**Trial notes on an antibody Fv against a bacterial B12-binding domain-containing protein**

Target, a B12-binding domain-containing protein from Bacteria (possibly one domain of it): MADFGGMQDAFVHCDQDKLVGLVNAALSEDTPAIDILNQGLIAGMDIVGEKMDNGDMFIPEVLMSARAMEAYVKF
Starting antibody Fv, with VH called HC and VL called LC, each numbered sequentially along its own chain: VH: QVQLQQSGAELVRPGTSVKVSCKASGYTFTDYLIEWIKQRPGQGLEWIGVIDPLFGYTNYNEKFRVKATLTADKSSSTAYMQLSSLTSDDSAVYFCARSGFRYWGQGTLVTVSA VL: DIVMTQAAPSVPVTPGESVSISCRSSKSVEEEDGGNILFWFLQRPGQSPQVLIYRISNRASGVPDRFSGSGSGTAFTLRISRVEAEDVGVYYCMQFVESPITFGSGTRLEIK

Computed backbone of the complex, before any changes:
Amino acid sequence: MADFGGMQDAFVHCDQDKLVGLVNAALSEDTPAIDILNQGLIAGMDIVGEKMDNGDMFIPEVLMSARAMEAYVKF
Amino acid sequence: QVQLQQSGAELVRPGTSVKVSCKASGYTFTDYLIEWIKQRPGQGLEWIGVIDPLFGYTNYNEKFRVKATLTADKSSSTAYMQLSSLTSDDSAVYFCARSGFRYWGQGTLVTVSA
Amino acid sequence: DIVMTQAAPSVPVTPGESVSISCRSSKSVEEEDGGNILFWFLQRPGQSPQVLIYRISNRASGVPDRFSGSGSGTAFTLRISRVEAEDVGVYYCMQFVESPITFGSGTRLEIK
């Protein structure tokens, strides 16, 4: 089962290496990418009270950068 | 039942382009990423890149960033890979795979011949 | 890029015996939450690769328990007990620790 709580925590604390590791682990376990996005990454953003649409250049890179993690850290 | 059905074999000339398709069925296409992998005859596997069919975002192996272009069409549940400026080094079998690597297409042979 | 090395290009085996296939990575894989992502695939002649093992030691659905994976750090092993004729093919390791995803060169299992 994917560690969505761990992803949220890694996102909130800007721990890029941990976030990438957890996202890749979830992908390797056949977790739908949409679930990683909604339950891990977007849920983590909701905890900090910000929306990703604040920077349009980050939105086009959201899911790929979440799997490479660079854009999420920079939003 | 999850299936990835790839387009048929291609015989093409050097310097041209080719577009390989990968049609998904048996699941919601935009829920998973699509990976692309190259296998030259008698050689191992090389990862080309990945596409998110929901947003159209891509991440490429640097070796293929200029060579390959990944796209997806949500309405037809089909991912595409275009290879440009073909040379003999591009002759290979190309696979698509759903993220998690549990489901692979059958492969598409591309032969680049003068 | 992480280089995945399978030192043995082929391994002969007598049916019913056990065999081990080795894979080494050029970079140590951290054993943190989600950090150790190593796959084993089998590609039978004329077929697409089939996942056998994910995350070092987990068997994929439908894979017999005579296949097992182990290892840590930079050294990994796929063990096949009681080898059967249908096990013939090329075995690849793959890392998904960091981009780009990379595969080992493959080890061909041959029945004597």

Every structure and every change in binding described here was predicted rather than measured.

Trial 1. The swap was HC L33W, in CDR-H1. Applied to the parent sequence, it strongly disfavored predicted binding. L33 had packed against A33 and R67 of the target. With tryptophan in its place, the prediction gave no arrangement clear enough to read contacts from. Leucine is compact and greasy, while tryptophan is much larger, so the likely problem was bulk beside a small target alanine. L33 was kept.

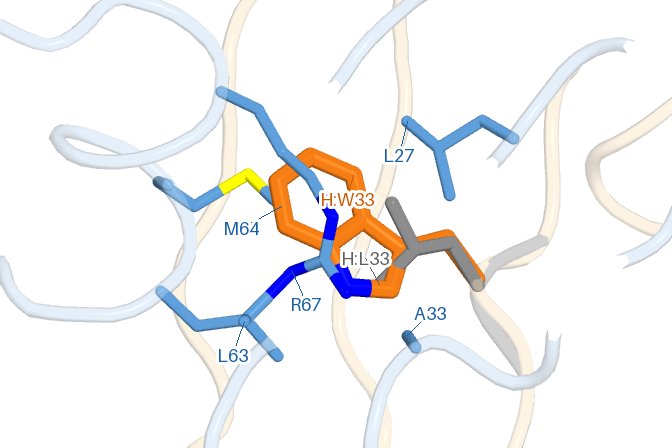
Close-up of HC L33W laid onto the parent pose, with the old side chain in gray, the new one in orange and target residues L27, A33, L63, M64 and R67 in blue. The close-ups each come from a single predicted structure, whose polar contacts are dashed; the text follows the consensus of the predictions, so the two can differ.

Trial 2. The swap was HC T58S, in CDR-H2. If I had to sum up its predicted effect in a word, it'd be worse, and by a wide margin. T58 had made no steady contact with the target, and the serine version settled into no dependable pose. The two side chains share a hydroxyl and differ by one methyl group. The contacts don't explain why so small a change should cost so much, and T58 stayed in the parent sequence.

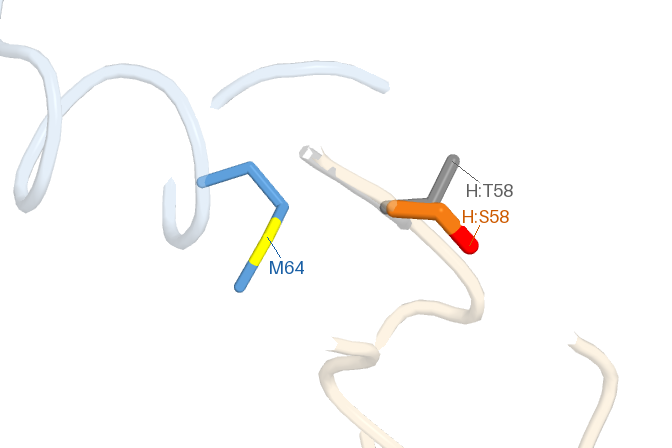
Close-up of HC T58S laid onto the parent pose, with target residue M64.

Trial 3. The swap was HC N59E, one position further along CDR-H2. Effect of N59E on predicted target engagement: greatly reduced relative to the parent sequence. N59 had no steady target contact at this stage, and E59 could not be placed with confidence. The swap exchanged a neutral amide for a negatively charged acid of similar size, so the added charge may have been unwelcome, though no contact shows it. N59 was retained.

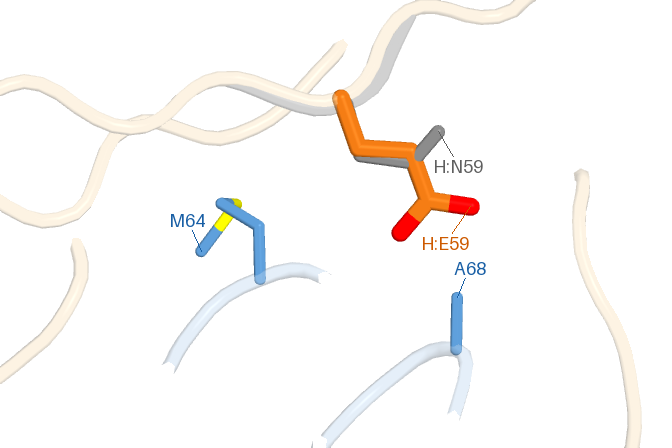
Close-up of HC N59E laid onto the parent pose, with target residues M64 and A68.

Trial 4. The swap was HC Y32L, in CDR-H1. Given this leucine, the binder was likely to bind the target far worse, according to the prediction. Y32 had packed against D30 and P32 in a target loop, and no trustworthy contacts could be read for L32. Leucine is still hydrophobic but has no aromatic ring, and a flat ring is well suited to resting against a proline. Losing it is the probable reason. Y32 was left in place.

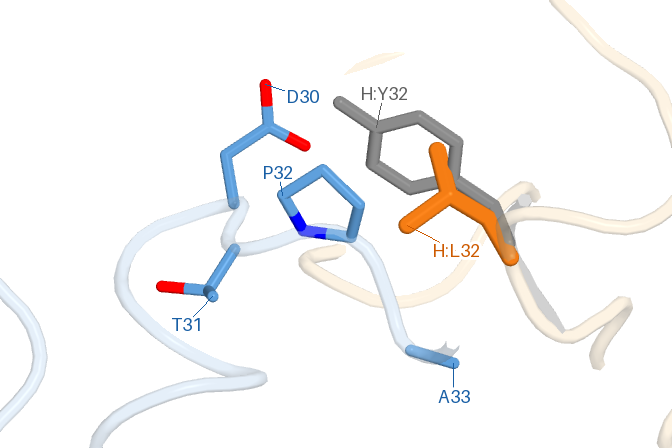
Close-up of HC Y32L laid onto the parent pose, with target residues D30, T31, P32 and A33.

Trial 5. The swap was HC Y32N, at the same CDR-H1 position. Owing to Y32N, the complex was predicted to weaken greatly. The contacts at stake were again those of Y32 with target D30 and P32, and the asparagine version also lacked a reliable pose. Asparagine is polar and much smaller than tyrosine. One greasy and one polar replacement had now fared alike, and what both lacked was the aromatic ring. The parent sequence was unchanged.

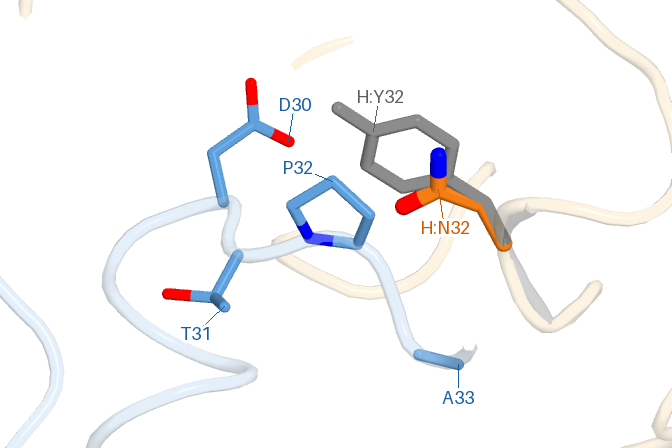
Close-up of HC Y32N laid onto the parent pose, with target residues D30, T31, P32 and A33.

Trial 6. Two swaps were made together, HC Y103D in CDR-H3 and LC F96L in CDR-L3. Applied to the parent sequence, Y103D/F96L strongly disfavored predicted binding. HC Y103 had only grazed target D30, while LC F96 had packed against target N24 and L27. Neither new residue could be placed with confidence. Y103D put an acid near an acidic target residue, and F96L removed an aromatic ring; either could have done harm, and this trial can't separate them. Both original residues were kept.

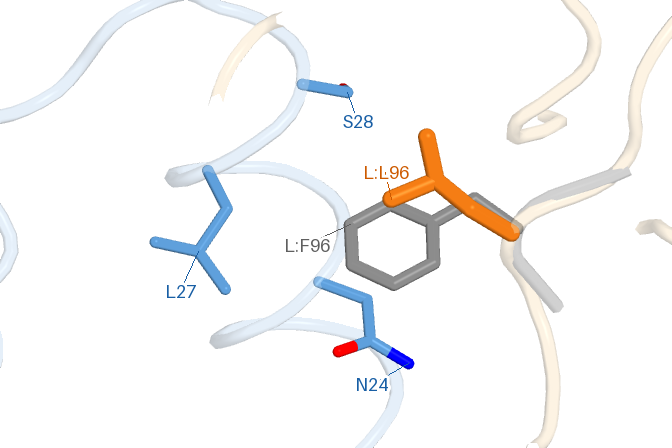
Close-up of LC F96L laid onto the parent pose, with target residues N24, L27 and S28.

Trial 7. The swap was HC E35K, in CDR-H1. In a word, its predicted effect was better. E35 had made no steady contact with the target. K35 packed against target F75, the last residue of the target chain shown, and its side chain hydrogen-bonded to the F75 backbone. Around it, HC W47 and V50 also came to pack on F75, and HC D52 on target Y72. The swap reversed the charge, and the long, positively charged lysine probably suited this spot better than the acid had. K35 was carried forward into the parent sequence.

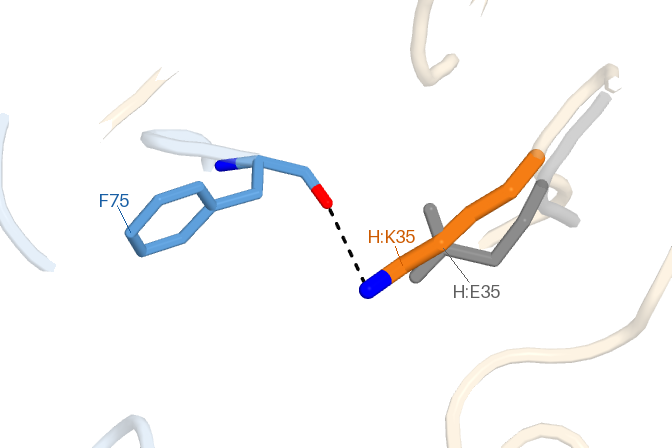
Close-up of HC E35K, with target residue F75.

Trial 8. The swap was HC L54F, in CDR-H2. Effect of L54F on predicted target engagement: reduced relative to the parent sequence. L54 had only brushed target I34, and F54 made no steady contact at all. HC N59, which had been packing on target K74, lost that contact too. Phenylalanine is larger than leucine, and the extra size apparently found nothing to rest on. L54 was kept.

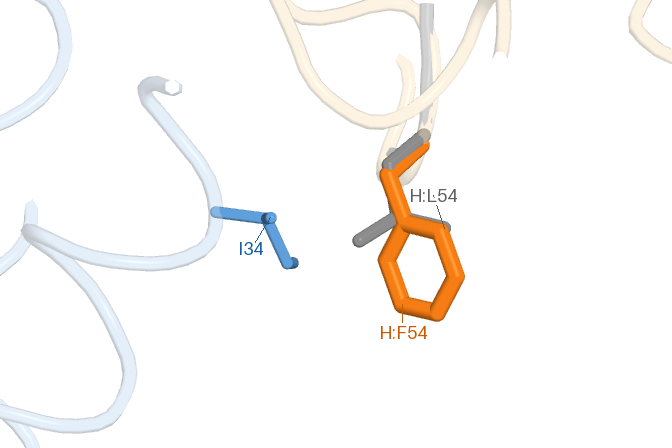
Close-up of HC L54F, with target residue I34.

Trial 9. The swap was HC S99V, in CDR-H3. Given this valine, the binder was likely to bind the target much worse, by prediction. S99 had lightly touched target L27 and D30. V99 did pack against L27, a sensible pairing of two greasy side chains, but HC N59 lost its packing on target K74. The local gain evidently didn't pay for the swap, perhaps because valine is bulkier than serine and lacks its hydroxyl. S99 remained.

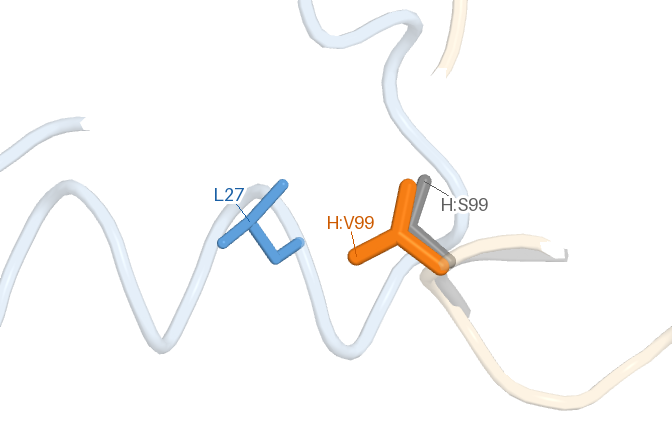
Close-up of HC S99V, with target residue L27.

Trial 10. Two swaps were made together, HC G100W in CDR-H3 and LC G34P in CDR-L1. Owing to G100W/G34P, the complex was predicted to weaken greatly. HC G100 had sat lightly against target L27 and D30, and LC G34 against target G21 and A25. With both replaced, no clear pose emerged. Glycine is small and flexible; tryptophan is very bulky and proline is rigid, so either swap could have upset its loop. The trial doesn't show which one did. Both glycines were retained.

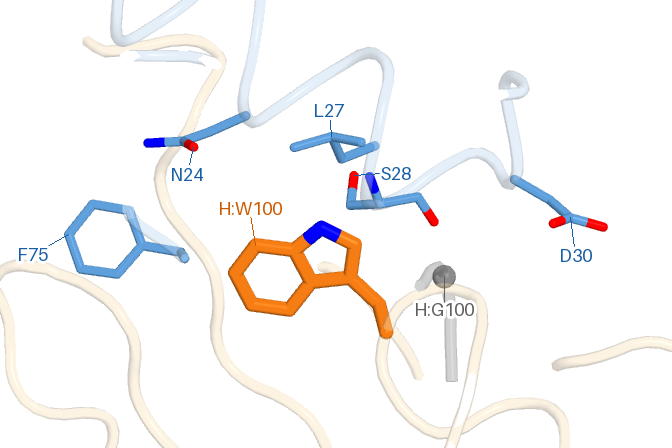
Close-up of HC G100W, with target residues N24, L27, S28, D30 and F75.

Trial 11. Two swaps were made together, LC D33E in CDR-L1 and LC F96Y in CDR-L3. Applied to the parent sequence, D33E/F96Y favored predicted binding. D33 had barely met target K18 and L22; the longer E33 packed against target D17 and K18, although it also sat near the like-charged D15. F96 had packed on target L27 and F75. Y96 packed on N24 and F75, and its side chain gained a hydrogen bond to the F75 backbone. LC I37 lost its packing on target S28. Tyrosine keeps the aromatic ring and adds a hydroxyl, which fits the new bond, but the gain can't be assigned to either swap alone. Both were carried forward.

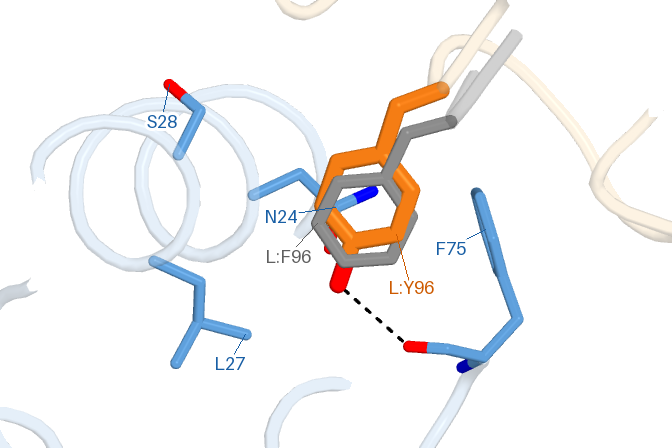
Close-up of LC F96Y, with target residues N24, L27, S28 and F75.

Trial 12. The swap was LC I101E, in CDR-L3. In a word, its predicted effect was worse, and severely so. I101 had packed against target F75, and E101 made no steady contact. The loss spread to the heavy chain: K35 lost its hydrogen bond to the F75 backbone, W47 its packing on F75, and N59 its hydrogen bond to the V73 backbone. A charged acid is a poor substitute for a greasy side chain against a phenylalanine, which is the likely reason. I101 was kept.

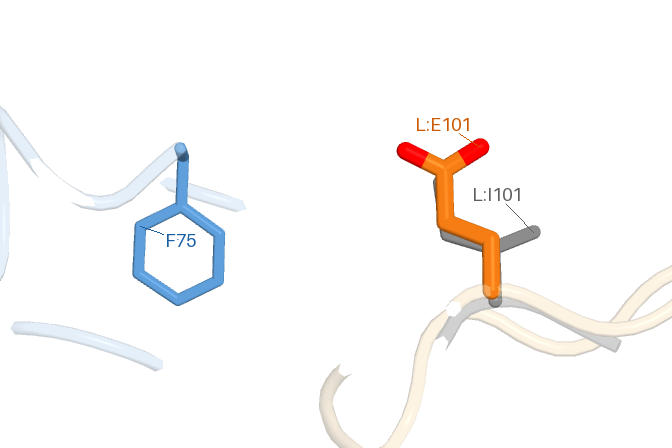
Close-up of LC I101E, with target residue F75.

Trial 13. The swap was HC N59L, in CDR-H2. Effect of N59L on predicted target engagement: greatly reduced relative to the parent sequence. The N59 side chain had been hydrogen-bonded to the backbone of target V73. L59 packed on target K74 instead, and LC I37 regained packing on target S28, but HC W47 and V50 both lost their contact with F75. Leucine can't replace the amide's hydrogen bond, and that probably mattered. N59 stayed.

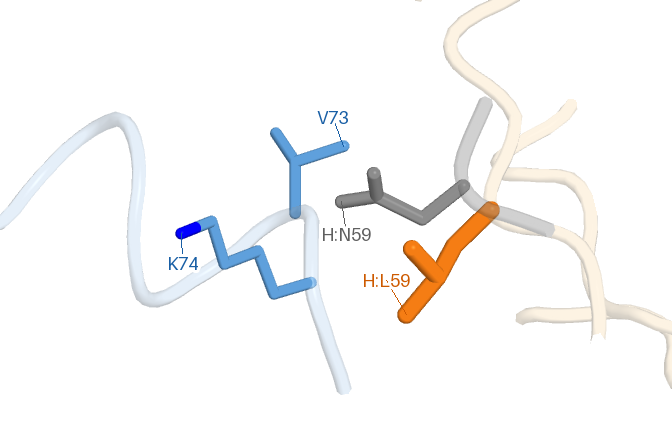
Close-up of HC N59L, with target residues V73 and K74.

Trial 14. The swap was LC S99F, in CDR-L3. Given this phenylalanine, the binder was likely to bind the target far worse, by prediction. S99 had packed on target F75, and so did F99. What disappeared were two hydrogen bonds from side chains nearby, HC N59 to the V73 backbone and LC Y96 to the F75 backbone. The much larger ring probably crowded its neighbors. S99 was retained.

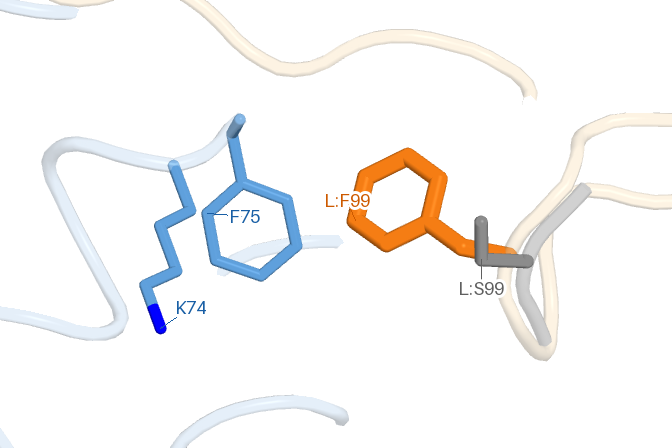
Close-up of LC S99F, with target residues K74 and F75.

Trial 15. The swap was LC E98G, in CDR-L3. Owing to E98G, the complex was predicted to strengthen. E98 had barely reached target F75, and G98 touched it just as lightly, so the contacts don't explain the gain. Glycine did remove a bulky negative charge from the edge of the F75 site, which may have helped. G98 was carried forward.

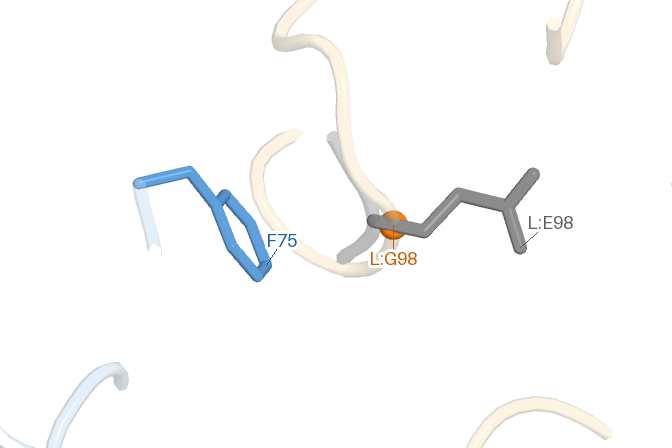
Close-up of LC E98G, with target residue F75.

The overall best design therefore carried HC E35K, LC D33E/F96Y and LC E98G, and it was predicted to bind far better than the starting antibody.

Final antibody Fv, VH and VL: VH: QVQLQQSGAELVRPGTSVKVSCKASGYTFTDYLIKWIKQRPGQGLEWIGVIDPLFGYTNYNEKFRVKATLTADKSSSTAYMQLSSLTSDDSAVYFCARSGFRYWGQGTLVTVSA VL: DIVMTQAAPSVPVTPGESVSISCRSSKSVEEEEGGNILFWFLQRPGQSPQVLIYRISNRASGVPDRFSGSGSGTAFTLRISRVEAEDVGVYYCMQYVGSPITFGSGTRLEIK

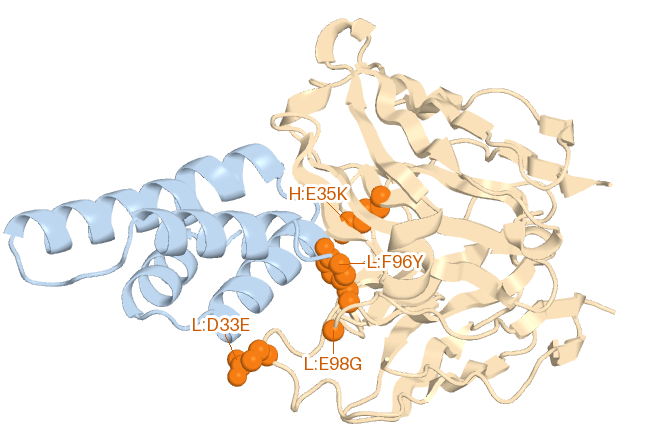
The whole final complex, with the target in pale blue, the binder in pale orange and the side chains that differ from the start as orange spheres.

What this target wants from a binder, as far as the predictions go, was a well-filled site around F75. HC W47 and V50 and LC I101 packed on it with greasy side chains, LC S99 with a small one, while HC K35 and LC Y96 hydrogen-bonded to its backbone. The predictions favored lysine over glutamate at HC 35 and disfavored an acid at LC 101. With the gain from LC E98G, this hints that negative charge is best kept away from F75. At LC 96 an aromatic ring with a hydroxyl looked promising, though it was tested only alongside another swap.

Next to that site, HC N59 hydrogen-bonded to the backbone of V73 and K74. Neither an acid nor a greasy side chain was tolerated there, so the amide is worth keeping. HC Y32 needed its ring against P32, and a compact L33 was preferred to tryptophan. HC F55 supplied a greasy contact with L37.

Around S28 to D30, charge pairing did the work: HC R98 with D30 and LC R55 with E29, both arginines facing acids. Neither was tested by a swap, but keeping them is the cautious choice. Bulk is the other thing to avoid. Larger side chains at HC 33, 54 and 99 and at LC 99 all lowered predicted binding, even where they made a contact of their own.